User: The target is a phage tail assembly protein from Comamonadaceae.

Target sequence: MSVKGITITGTLKQGVEVAGVLHRDFEMRLPTLGDNIDAVDQVGGHNGVAVNAALMARQLVRLGTLEPKQITYDLLCSMHPSDYNQLDAASGELEKKRQAAIAAAPNSSASATDSSKPV

Starting nanobody, numbered sequentially along the chain: DVQLVESGGGLVQPGGSLRLSCAASESIFRLLIMAWYRQGPGEQRELVAVIFPGGDTAYADSVKGRFTISRDNAKNMVYLLMSNLRPEDTAVYYCNRLNGGPWGQGTQVTVSS

The predicted pose of the binder on its target:
């Protein structure tokens, strides 16, 4: 069992329309430290909402039929606030999935001092 | 808000060409998804073309193959090259951030013989 490949999927209530095509179905992956650094470099660190939008744009591996490189910070800025909140909530559920996966892994031990190596 | 100035419109015969320009005064222009919209007489404003920060484009079906959107991030400029113009392309053309507002005054394109 690994945290690799953990994602969450959903469908935006409003969606984003680009050239007559409405994009609603999404898949979001776990962030890396590199994603966060790149988000801050892109938009500056002064606005937490902007950083979070830039971060989530990097975490979205799919939104409708858009090419991955079209899922940008400014695309998320164009969303209805309820869609943004839905993505933000999905990010929180994704972290819960990560924590659950770690707790269920055969060698996962919350106690680093446990030398018995239970599984 | 992005401040936008559209220019390049005019009167042209069917089959002609025009190049519209949009000057943006926004420091984060390179991050913005930019678009051209148009509004014909008595019609609602419609999206015509979109250009992403990385250069990817998308077009409304009515203009595919005839219009080309482009950008110059160094100059904060967006362009719309319109070819093979038809009377139904007559409209005020606006540029804006995708799904943005407020709107500028636009530039009038009139296609008539």

Every structure and binding outcome here is a computed prediction, with nothing measured in an assay.

As a first step, does lysine in place of the nanobody's Ile33 give tighter binding?

Expert: No, predicted binding is far weaker. Ile33, in CDR1, hydrogen-bonds through its backbone to the target's Asp74 and rests against Asp74 and Leu75. The lysine variant has no reliable pose. Despite the acid nearby, this spot probably suits a compact nonpolar side chain better than a long, charged one.

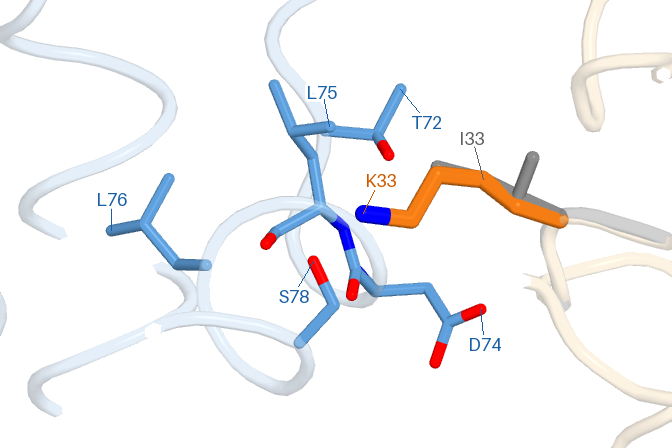
Lysine (orange) in place of Ile33 (gray), overlaid on the parent's pose, with target residues including Asp74 and Leu75 in blue. Here and below, any dashes link polar atoms that lie close in one sampled model; a bond that most other predictions lack is treated as absent in the text.

User: Verdict on tyrosine in place of Asn99?

Expert: Detrimental, as modelled. Asn99, in CDR3, lies against the target's Ser78. With tyrosine the model cannot place the nanobody confidently, perhaps because the ring is too bulky there.

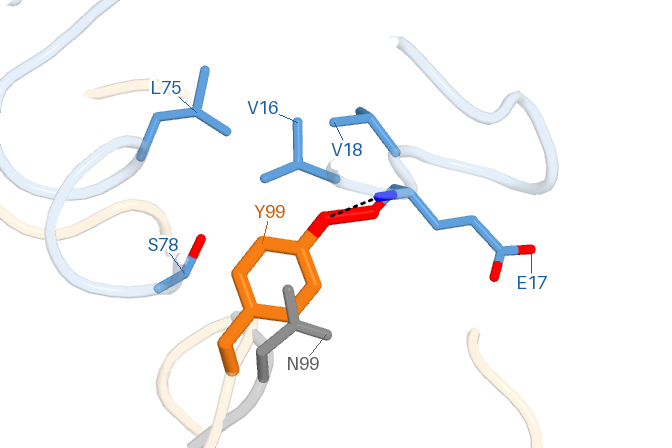
Tyrosine in place of Asn99, near the target's Glu17, Leu75 and Ser78.

User: Any binding penalty from serine in place of Arg97?

Expert: Yes, a large predicted penalty. Arg97, in CDR3, forms a salt bridge with the target's Asp74. Serine is short and uncharged, and no dependable pose remains, which suggests the charge pair is an anchor.

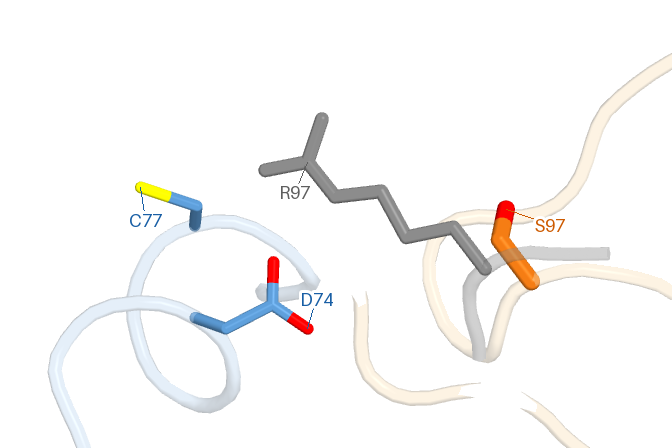
Serine in place of Arg97, with the target's Asp74 and Cys77.

User: What's the verdict on asparagine in place of Asp56?

Expert: Unfavourable, with weaker predicted binding. Asp56, in CDR2, touches the target's Lys69 and Gln70 and makes a salt bridge with the lysine. The variant's pose is uncertain. Asparagine has nearly the same shape, so the missing charge is the likely cause.

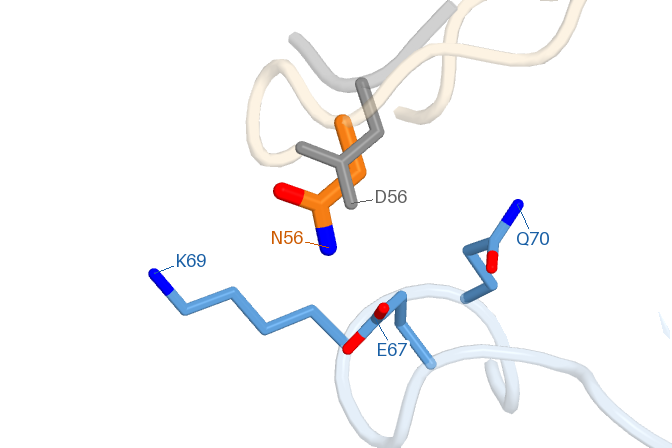
Asparagine in place of Asp56, with the target's Glu67, Lys69 and Gln70.

User: Does phenylalanine in place of Asp56 tend to improve or spoil binding?

Expert: The model expects it to spoil binding, and finds no convincing pose. An aromatic ring adds surface, but apparently cannot make up for the acid facing the target's Lys69.

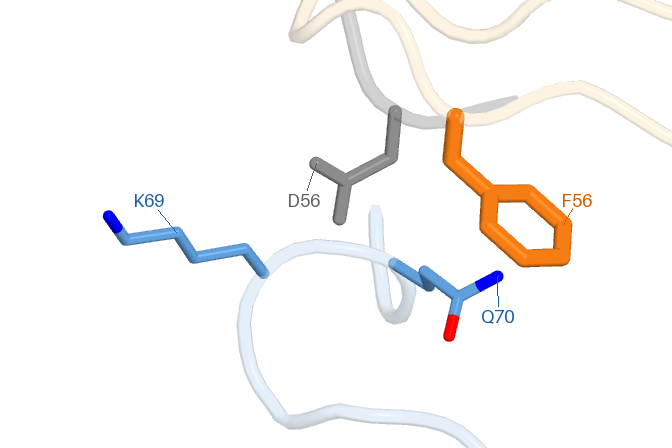
Phenylalanine in place of Asp56, beside the target's Lys69 and Gln70.

User: With alanine in place of Leu32, does the nanobody bind more tightly than the parent sequence?

Expert: No, less tightly in the prediction. Leu32, in CDR1, leans on the target's Asp74, and the alanine variant has no settled pose. The larger side chain may supply needed packing or support the loop's shape.

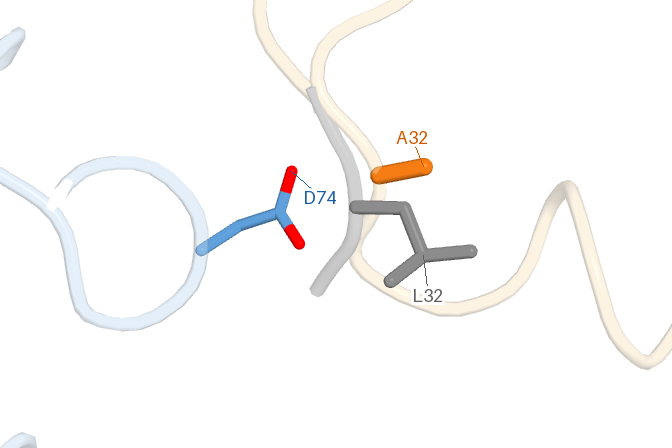
Alanine in place of Leu32, next to the target's Asp74.

User: Verdict on isoleucine in place of Ala58?

Expert: Strongly beneficial, as predicted, and this becomes the parent sequence. Ala58, in CDR2, only grazes the target's Val18 and Ala19. Isoleucine sits firmly against Ala19, plausibly filling a gap at this nonpolar patch.

Other contacts shift too. The nanobody's Arg30 and Asn99 gain hydrogen bonds to the backbones of target Gln42 and Glu17, respectively. Its Leu98 meets target Val18 as Val50 and Phe52 leave that residue, and Asn99 loses target Ser78.

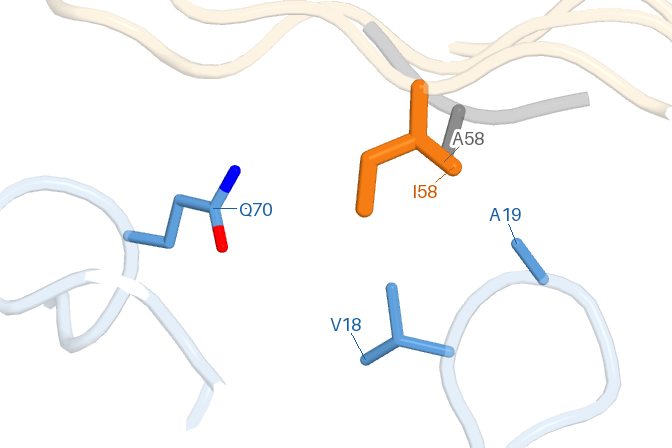
Isoleucine in place of Ala58, with the target's Val18, Ala19 and Gln70.

User: Any penalty from asparagine in place of Ile28 together with alanine in place of Ile58?

Expert: Yes, a heavy computed penalty, with no trustworthy pose. Ile28, in CDR1, has no lasting target contact, while Ile58 rests on the target's Ala19. Undoing the previous gain could explain the drop, leaving the effect of Asn28 unknown.

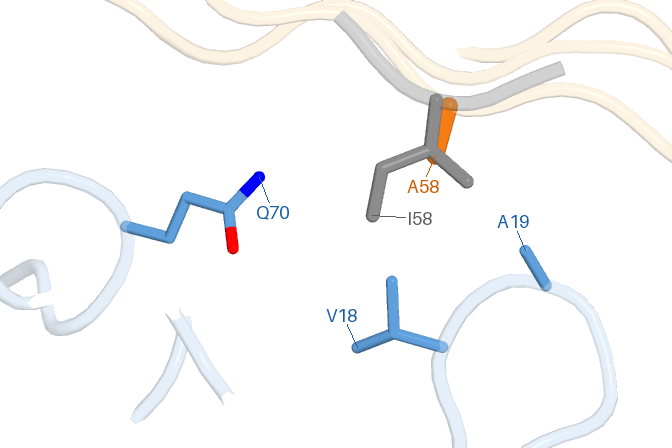
Alanine in place of Ile58, with the target's Val18, Ala19 and Gln70.

User: What's the verdict on serine in place of Leu32?

Expert: Unfavourable, with much weaker predicted binding. The leucine touches the target's Asp74, whereas the serine variant cannot be placed reliably. Like alanine, serine removes most of the side chain, so nonpolar bulk seems useful here even beside an acid.

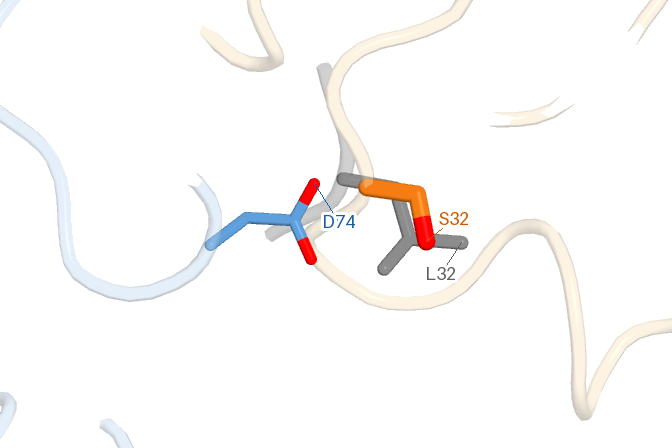
Serine in place of Leu32, next to the target's Asp74.

User: Does phenylalanine in place of Leu31, with alanine in place of Ile58, improve or spoil binding?

Expert: It spoils predicted binding badly. Leu31, in CDR1, contacts the target's Gln42 and Tyr73, and Ile58 contacts its Ala19. The variant has no clear pose. The ring may fit poorly, but losing Ile58 could be enough by itself.

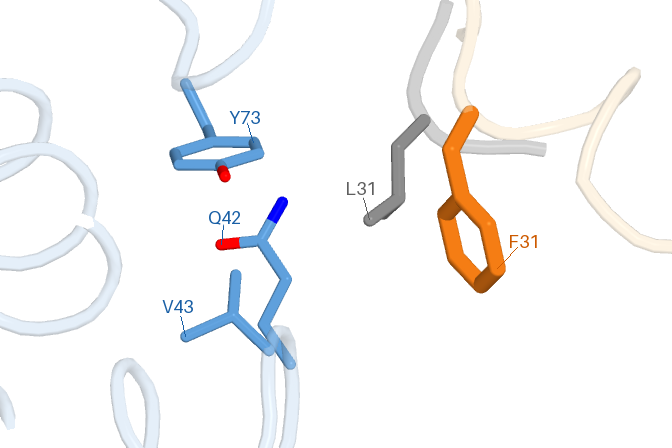
Phenylalanine in place of Leu31, with the target's Gln42, Val43 and Tyr73.

User: Does valine in place of Thr57 make binding tighter?

Expert: No, it is predicted to be about as tight, and the parent sequence stays. Thr57, in CDR2, just brushes the target's Gln70, and the similarly shaped valine makes no persistent contact. The hydroxyl seems to contribute little.

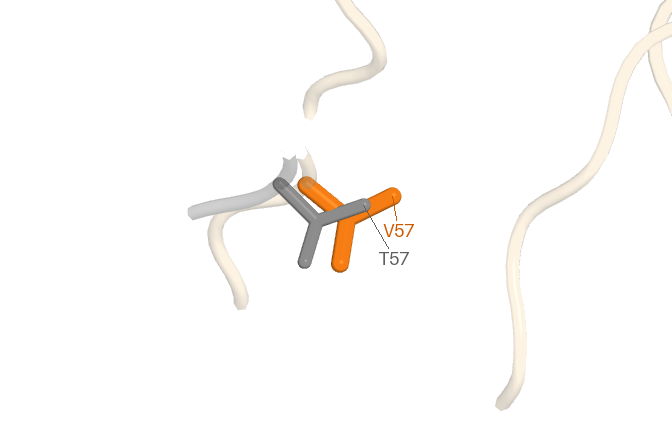
Valine in place of Thr57, with no target residue close enough to draw.

User: Verdict on tryptophan in place of Phe52?

Expert: Beneficial in the model, and it is carried forward. Phe52, in CDR2, lies against the target's Gln70. Tryptophan keeps that contact, reaches the target's Val18 and Thr72, and hydrogen-bonds to the Gln70 backbone. Its broader ring and its NH donor, which phenylalanine lacks, probably suit this partly polar surface.

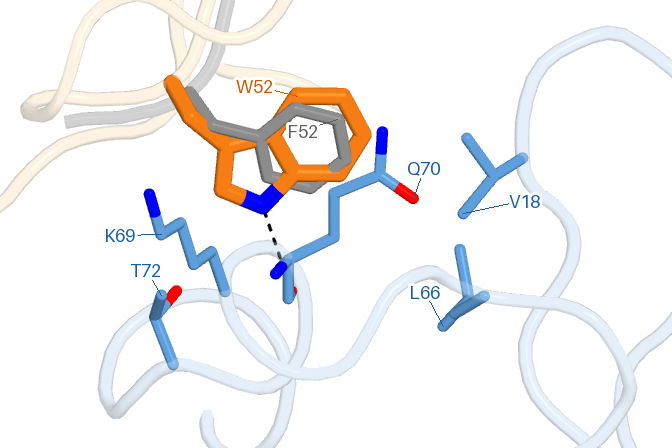
Tryptophan in place of Phe52, with the target's Val18, Gln70 and Thr72.

User: Any penalty from histidine in place of Ile33?

Expert: Yes, a severe one is predicted. Isoleucine sits against the target's Asp74 and Leu75, its backbone bonded to Asp74, but histidine yields no credible pose. As with lysine, a more polar side chain of a different shape seems to fit poorly.

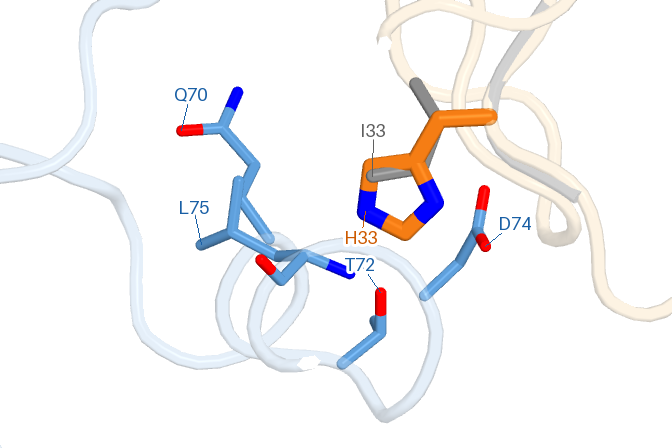
Histidine in place of Ile33, overlaid on the parent's pose near the target's Asp74 and Leu75.

User: What's the verdict on leucine in place of Asp56?

Expert: Unfavourable: computed binding weakens. In this parent, Asp56 touches the target's Lys69 and Gln70, though without a clear salt bridge. Leucine keeps only the Lys69 contact. All three uncharged replacements fare worse, pointing to a preference for an acid near that lysine.

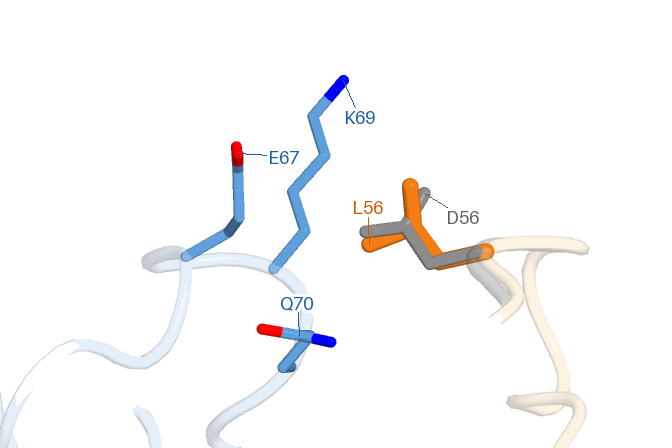
Leucine in place of Asp56, with the target's Glu67, Lys69 and Gln70.

User: Does glutamine in place of Arg30 improve or spoil binding?

Expert: Neither, going by the prediction, so arginine stays. Arg30, in CDR1, hydrogen-bonds to the backbone of the target's Gln42, while glutamine makes no regular contact. That bond appears dispensable, perhaps because water can replace it.

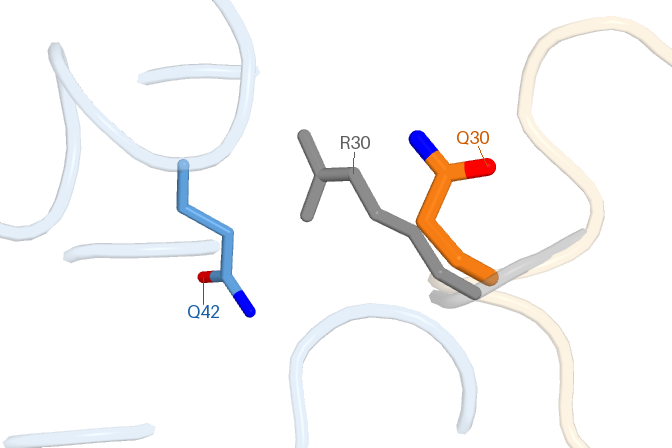
Glutamine in place of Arg30, near the target's Gln42.

User: Is binding tighter with lysine in place of both Ile33 and Asn99?

Expert: No, it is modelled as far weaker, with no reliable pose. In the parent, Ile33 meets the target's Asp74 and Leu75, and Asn99 bonds to the target's Glu17 backbone. Lys33 alone was already very damaging, so this says little about Lys99.

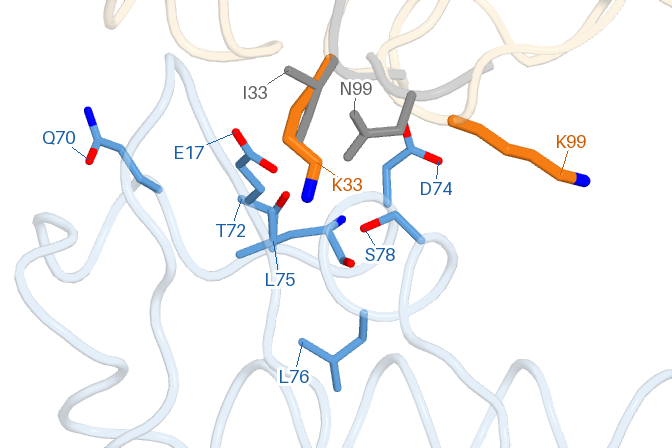
Lysine in place of Ile33 and Asn99, overlaid on the parent's pose near the target's Glu17, Asp74 and Leu75.

User: Verdict on valine in place of Ile33 plus phenylalanine in place of Leu98?

Expert: Beneficial, as predicted, and both mutations enter the parent sequence. Val33 keeps the backbone hydrogen bond and packing with the target's Asp74 but gives up its Leu75. In CDR3, Leu98 touches only target Val18, whereas Phe98 spans Val16, Val18, Leu75 and Ser78. The ring plausibly covers this largely nonpolar patch better, and valine may make room, but neither mutation is tested alone.

Meanwhile, the nanobody's Ile58 gains target Val18 and Gln70, Trp52 loses Val18, and Asn99 trades its bond to Glu17 for contact with Ser78.

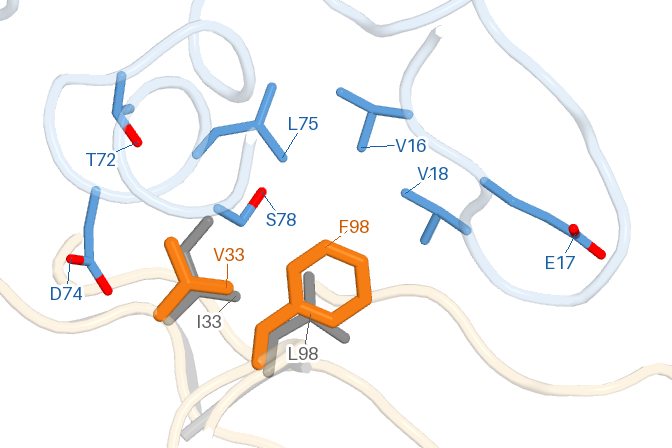
Valine in place of Ile33 and phenylalanine in place of Leu98, with the target's Val16, Val18, Asp74, Leu75 and Ser78.

User: Any penalty from proline in place of Val33 with alanine in place of Phe98?

Expert: Yes, a large predicted penalty, and the pose becomes uncertain. Proline lacks a backbone NH, which may break the hydrogen bond to the target's Asp74. Alanine removes the ring covering the target's Val16, Val18, Leu75 and Ser78. Either could be responsible.

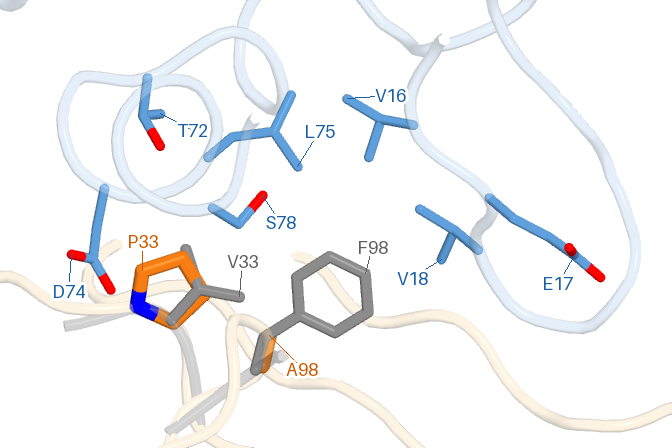
Proline in place of Val33 and alanine in place of Phe98, overlaid on the parent's pose near the target's Val18, Asp74 and Leu75.

User: What's the verdict on isoleucine in place of both Val33 and Arg97?

Expert: Unfavourable, with far weaker predicted binding and no dependable pose. Both original residues engage the target's Asp74, Val33 through its backbone and Arg97 through a salt bridge. Losing that bridge is the likelier cause, given the result with Ser97, although Ile33 might also crowd Phe98.

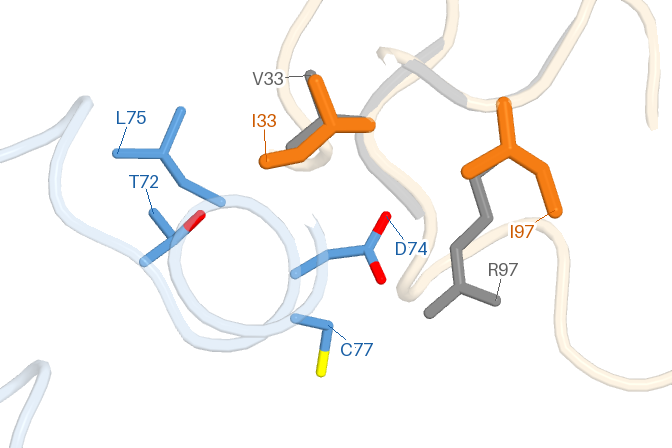
Isoleucine in place of Val33 and Arg97, overlaid on the parent's pose near the target's Asp74 and Leu75.

User: Which design is best overall?

Expert: The one carrying Val33, Trp52, Ile58 and Phe98. It has a confidently modelled interface and is predicted to bind far better than the starting nanobody.

Final sequence: DVQLVESGGGLVQPGGSLRLSCAASESIFRLLVMAWYRQGPGEQRELVAVIWPGGDTIYADSVKGRFTISRDNAKNMVYLLMSNLRPEDTAVYYCNRFNGGPWGQGTQVTVSS

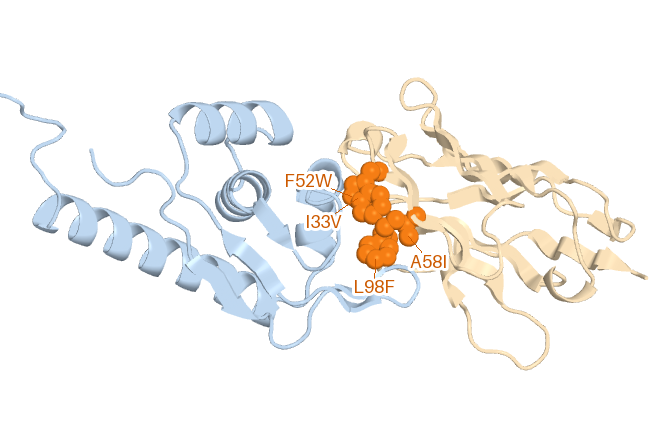
The final complex, with the target pale blue, the nanobody pale orange and side chains that differ from the start as orange spheres.

User: What does this target want from a binder?

Expert: Around the target's helical Asp74, the predictions favour a salt bridge from Arg97, leucine's bulk at position 32, and valine or isoleucine at 33 with a backbone hydrogen bond. On the target's Val16, Val18 and Ala19, they favour nonpolar coverage: isoleucine at 58, supported by framework Leu47, and phenylalanine at 98, which also reaches Leu75 and is tested only alongside Val33. Along the target's Lys69, Gln70 and Thr72, they favour an acid at 56 and tryptophan at 52, which hydrogen-bonds to both Gln70 and Thr72 in the final model.

The nanobody's positions 30 and 57 tolerate the mutations tried. The predictions argue against removing the charge at 56 or 97, shrinking 32 or 58, and placing lysine or histidine at 33 or tyrosine at 99.